Antibody designs against the bacterial iron transporter FeoA

Target, FeoA: MLNDVKCGQRARIHCHHATGAMRRRLLDLGFVPHAEVDVIRRAPFGDPIQCRVANCCVTLSSSEAKLIEVDQEA

Starting antibody Fv, numbered sequentially along each chain: VH: QVQLQQSGDDLVKPGASVKLSCKASGYTFTNNGMDWIKQRPGQGLEWIGRIWPSSGDAYYNEIFKGKATLTVDISSSTAYIQLSSLSSEDSAVYFCARTSYSYLGLAYWGQGTSVTVSS VL: DIQMTQSPASLSASVGETVTITCRTSGDEYALMAWYQQKQGKSPQLLVYNAKNLVDGVPSRFSGSGSVTQYTLKISSLQPEDFGNYYCQHLGSPLRTFGGGTKVEIK

All structures and binding effects here are model predictions, not experimental findings.

1. For heavy-chain L104W, in which direction does binding change? Prediction: Downward, relative to the parent, the best design so far. In CDR-H3, leucine nestles among target R12, H14, H34 and D71. Tryptophan keeps the histidines and reaches target P33 but loses R12 and D71, while heavy-chain S102 loses its backbone hydrogen bond to target H34. The ring is probably too bulky, and leucine stays.

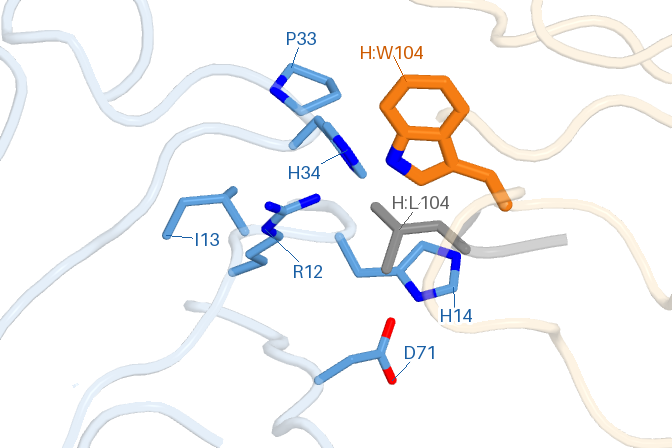
Heavy-chain L104W near target R12, H14, H34 and D71, with the old side chain gray, the new one orange and target residues blue. Here and below, any dashes link polar atoms that lie close in one sampled model; the text goes by what most predictions agree on, which may be fewer bonds.

2. Consider heavy-chain N32Y with light-chain L91E and R96I. Do they raise, lower or preserve binding? Prediction: They lower it sharply, and the parent stands. No reliable pose emerges. In the parent, heavy-chain N32 (CDR-H1) and light-chain L91 (CDR-L3) only graze the target, while light-chain R96 (CDR-L3) forms a salt bridge with target E69. Isoleucine cannot supply that charge, a plausible but unisolated cause.

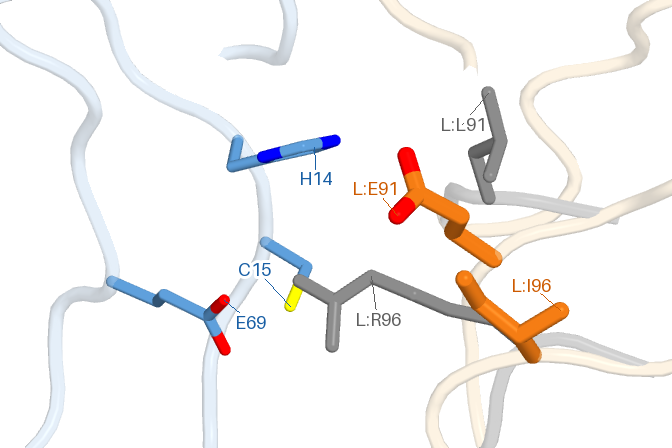
Light-chain L91E and R96I laid onto the parent's pose, near target H14, C15 and E69.

3. What happens with heavy-chain Y27Q and Y101R plus light-chain P94I? Prediction: Binding is roughly unchanged, so none is kept. In CDR-H3, arginine trades tyrosine's hydrogen bond to target E36 for a salt bridge. In CDR-H1, the new glutamine and neighboring T28 reach target E73. In CDR-L3, however, isoleucine retains only target H17, where proline also touched C15 and H16. Gains and losses may cancel.

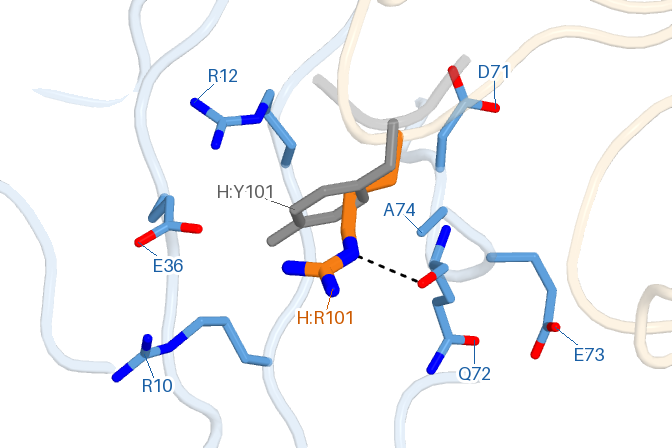
Heavy-chain Y101R near target R12, E36, D71, Q72 and E73.

4. For light-chain L91T, which way does binding move? Prediction: Upward, and this design becomes the parent. Leucine only brushes target H14 and C15, whereas threonine makes a backbone hydrogen bond to H14. Light-chain Y49 and N50 also settle against target H34, although heavy-chain S102 loses its bond there. The smaller, polar residue may let the light chain sit closer.

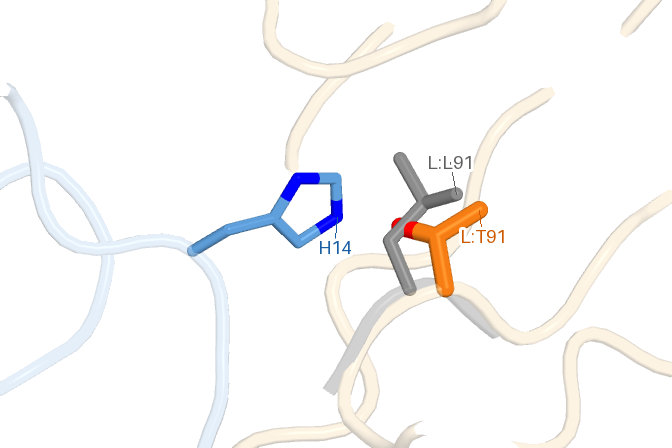
Light-chain L91T beside target H14.

5. Does heavy-chain W52N raise, lower or preserve binding? Prediction: It lowers it, so tryptophan stays. This CDR-H2 ring lies against target M1, H17 and E69, while asparagine scarcely reaches M1. A few contacts appear elsewhere, but the light chain's newly gained contacts with target H14 and H34 disappear. A small amide apparently cannot replace the broad aromatic surface.

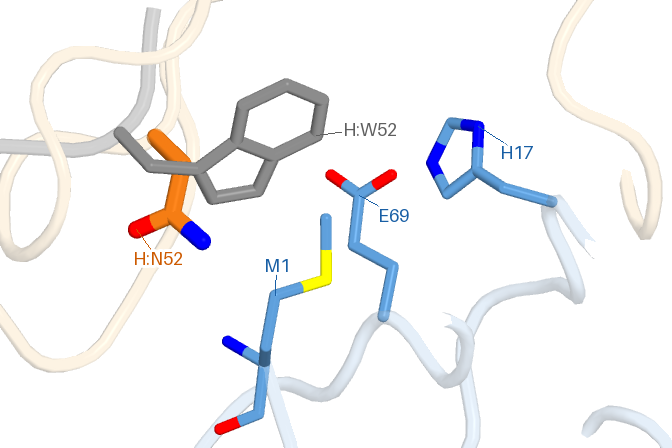
Heavy-chain W52N near target M1, H17 and E69.

6. What happens if we go with heavy-chain R50I? Prediction: Binding barely changes, and the parent is retained. This CDR-H2 arginine forms a salt bridge with target E69, while isoleucine makes no lasting contact. Heavy-chain W52 loses target M1 and H17, though heavy-chain Y59 picks up M1. The bridge may be dispensable because light-chain R96 also pairs with E69.

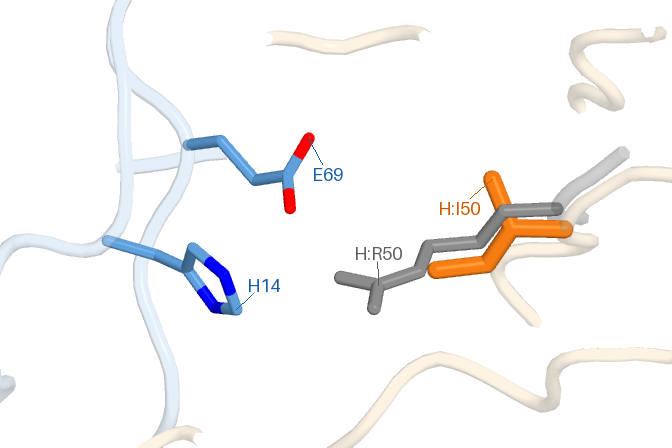
Heavy-chain R50I near target H14 and E69.

7. For heavy-chain N31G, in which direction does binding go? Prediction: Neither way appreciably, and asparagine stays. In CDR-H1, it rests against target Q72 and hydrogen-bonds to the backbone of E73. Glycine instead makes a backbone-to-backbone bond with Q72, which may compensate for the missing side chain.

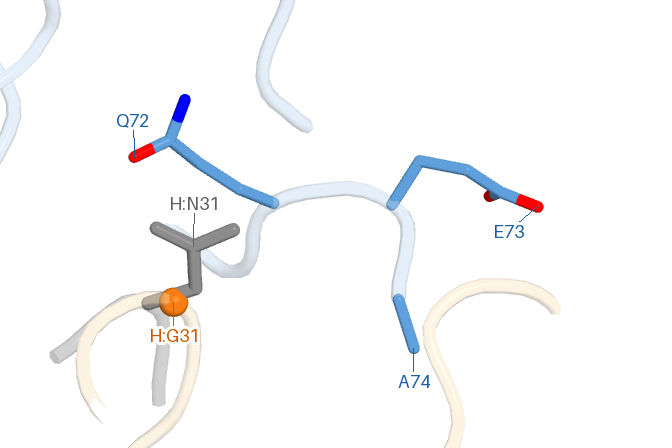
Heavy-chain N31G near target Q72, E73 and A74.

8. Consider heavy-chain Y103W with light-chain Y30F and R96H. Is binding raised, lowered or preserved? Prediction: Greatly lowered, so all are discarded. The model cannot place this design reliably. In the parent, heavy-chain Y103 (CDR-H3) skims target H34, and light-chain Y30 (CDR-L1) covers target L27, V32 and P33. Histidine, short and mostly neutral, is a poor substitute in light-chain R96's salt bridge, but either aromatic replacement could contribute.

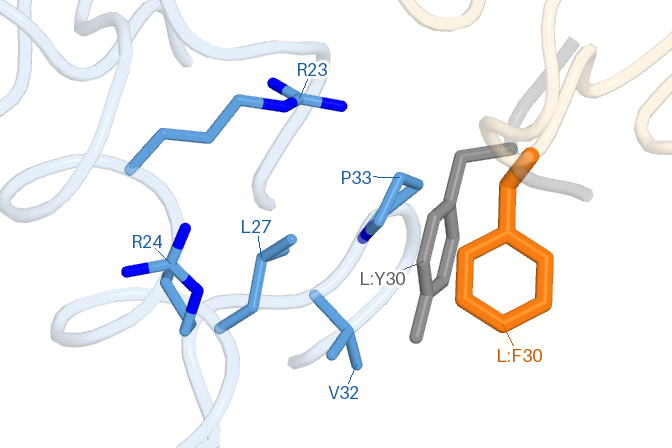
Light-chain Y30F near target L27, V32 and P33.

9. What does heavy-chain L104Y do to binding? Prediction: Binding gets weaker, and leucine again stays. Tyrosine keeps contact with target R12, H14 and H34, even adding hydrogen bonds to R12 and H34. Yet it loses target D71, as tryptophan did, and light-chain Y49 parts from target H34. Compact fit seems to matter more here than extra hydrogen bonds.

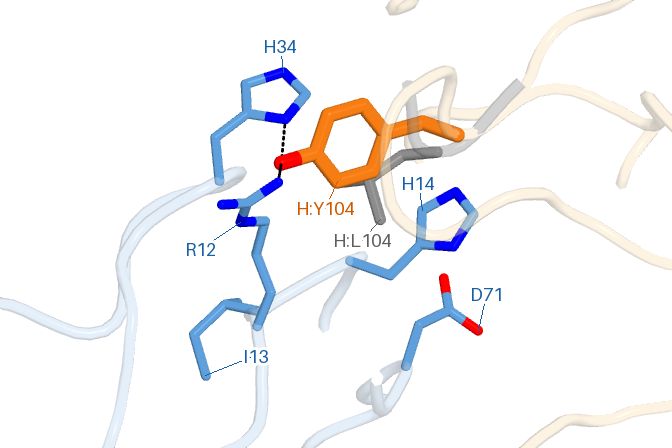
Heavy-chain L104Y among target R12, H14, H34 and D71.

10. For heavy-chain Y27L, which way does binding shift? Prediction: There is no clear shift, and the parent stands. Both residues merely graze target A74, so little is probably at stake. Elsewhere, heavy-chain N32 reaches target D71, and heavy-chain S102 regains its bond to target H34 as light-chain N50 leaves it.

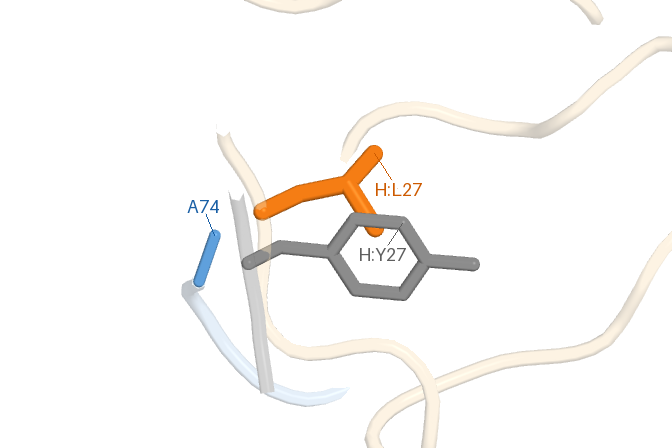
Heavy-chain Y27L beside target A74.

11. Do heavy-chain Y101K and light-chain Y49L and G92W raise, lower or preserve binding? Prediction: They lower it steeply and are dropped. No dependable pose is found. The replacements remove the heavy-chain ring spanning target A11, R12 and D71 to E73, and the light-chain framework ring against target H34. They also put tryptophan where a CDR-L3 glycine just meets target C15. Lost packing or crowding could be responsible.

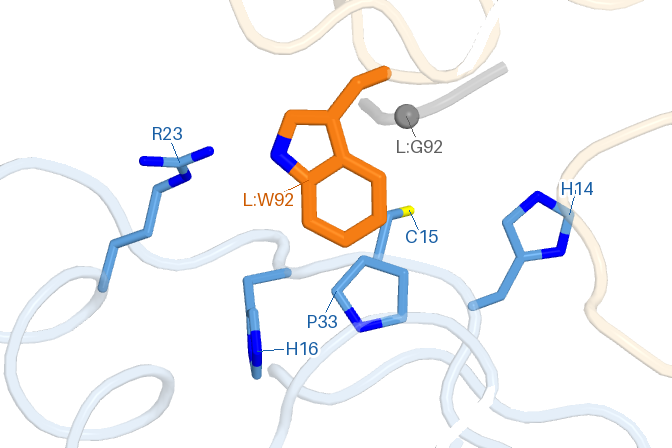
Light-chain G92W laid onto the parent's pose, near target H14, C15 and H16.

12. What happens with heavy-chain Y101W plus light-chain P94S and R96I? Prediction: Binding gets much weaker, and the parent remains. The pose shifts. Tryptophan extends to target R10 but loses the hydrogen bond to E36, serine gives up target C15 and H16, and isoleucine loses the bridge to target E69. Every design replacing light-chain R96 so far fares much worse, though always alongside other replacements.

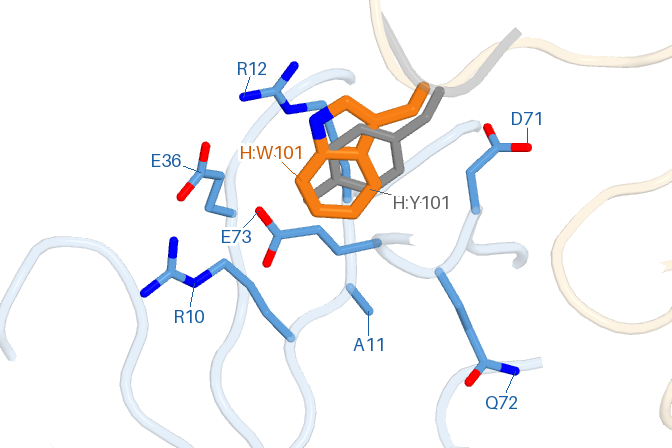
Heavy-chain Y101W near target R10, R12, E36 and E73.

13. For heavy-chain Y101R alone, in which direction does binding change? Prediction: Upward, making this the new parent. Arginine keeps the backbone hydrogen bond to target R12 and contact with R12, D71 and Q72, and adds a backbone-to-backbone bond with target E73. Heavy-chain Y27 and N31 now lie against E73 too. Positive charge may suit this acidic neighborhood, but the salt bridge to target E36 seen in design 3 is absent, so closer engagement of the target's tail is the likelier explanation.

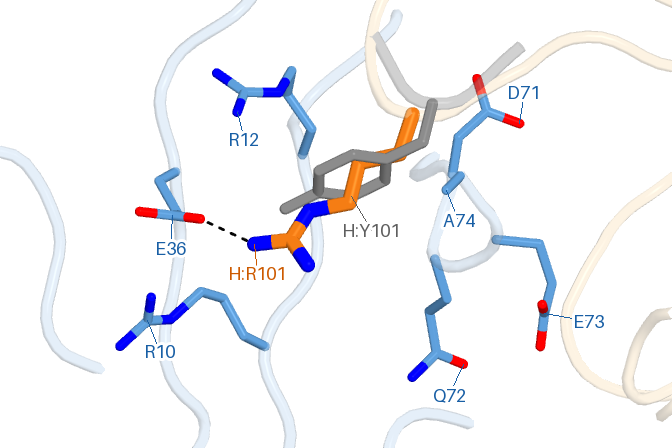
Heavy-chain Y101R near target R12, E36, D71, Q72 and E73.

14. Consider heavy-chain N31H and R101Y with light-chain S93Q. Is binding raised, lowered or preserved? Prediction: Preserved, and the parent is kept. Tyrosine recovers target A11 and E36, histidine bonds to the backbone of target Q72 and E73, and heavy-chain Y27 and N32 lose E73. In CDR-L3, glutamine grazes target C15 just as serine does. Histidine might offset the loss of arginine, but the effects cannot be separated.

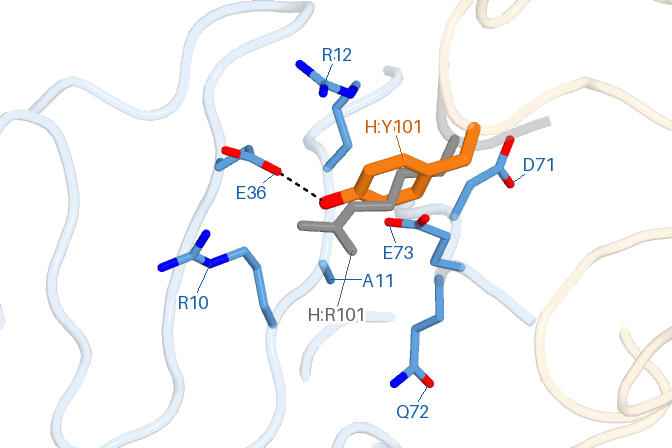
Heavy-chain R101Y near target A11, R12, E36 and E73.

15. What happens with heavy-chain N31H and T99S plus light-chain T91E? Prediction: Binding improves, and all three are kept. Histidine preserves asparagine's contacts with target Q72 and E73. In CDR-H3, serine retains threonine's hydrogen bond to target D71, and neighboring S100 adds a backbone bond to it. Glutamate keeps the backbone bond to target H14 and adds one through its side chain, a natural pairing with histidine. No replacement earns sole credit, though light-chain E91, also present in design 2, is evidently tolerable here.

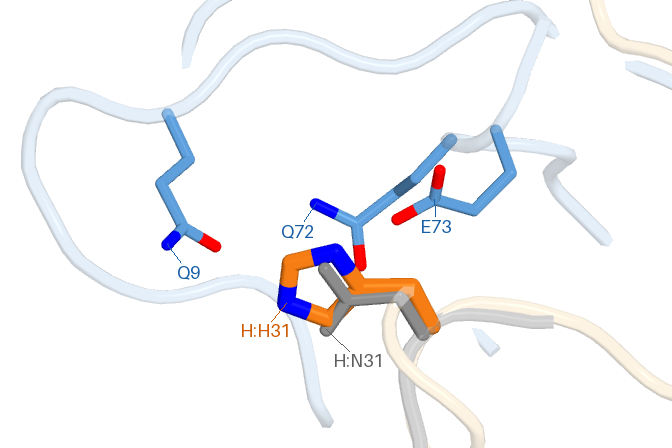
Heavy-chain N31H near target Q9, Q72 and E73.

Design 15 is the best overall, with a confidently modelled interface and far better predicted binding than the start. It carries heavy-chain N31H, T99S and Y101R and light-chain L91E.

Final sequence: VH: QVQLQQSGDDLVKPGASVKLSCKASGYTFTHNGMDWIKQRPGQGLEWIGRIWPSSGDAYYNEIFKGKATLTVDISSSTAYIQLSSLSSEDSAVYFCARSSRSYLGLAYWGQGTSVTVSS VL: DIQMTQSPASLSASVGETVTITCRTSGDEYALMAWYQQKQGKSPQLLVYNAKNLVDGVPSRFSGSGSVTQYTLKISSLQPEDFGNYYCQHEGSPLRTFGGGTKVEIK

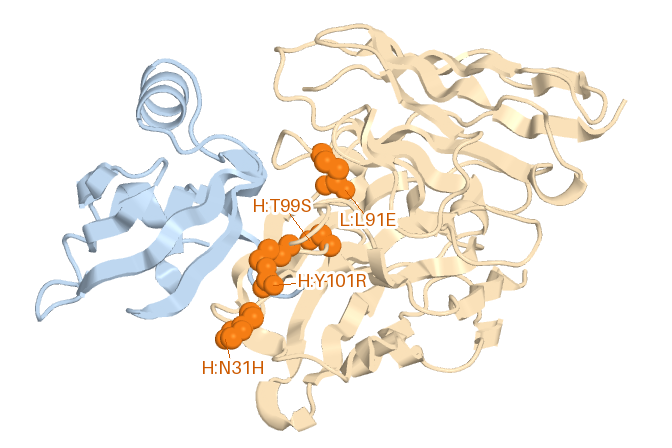
The final complex, with the target pale blue, the binder pale orange and side chains that differ from the start as orange spheres.

What, then, does FeoA want from a binder? The predictions favor hydrogen bonds along the target's tail, D71 to A74, supplied by heavy-chain H31, N32, R98, S99, S100 and R101, with arginine preferred to tyrosine at 101. Around target H14 and H34, they favor compact leucine at heavy-chain 104 and a polar residue, threonine or glutamate, at light-chain 91. They also favor a broad ring at heavy-chain 52, against target M1 and E69.

Positive charge at light-chain 96, facing target E69, appears worth keeping, although it is never tested alone, while heavy-chain R50 seems more expendable. Light-chain Y30 and P94 cover the target's L27, V32 and P33 patch and its C15 to H17 stretch, and D28 on the same chain pairs with target R23, but their individual value is unresolved. The predictions argue against aromatic bulk at heavy-chain 104, shrinking heavy-chain W52 to asparagine, and combinations that remove light-chain R96.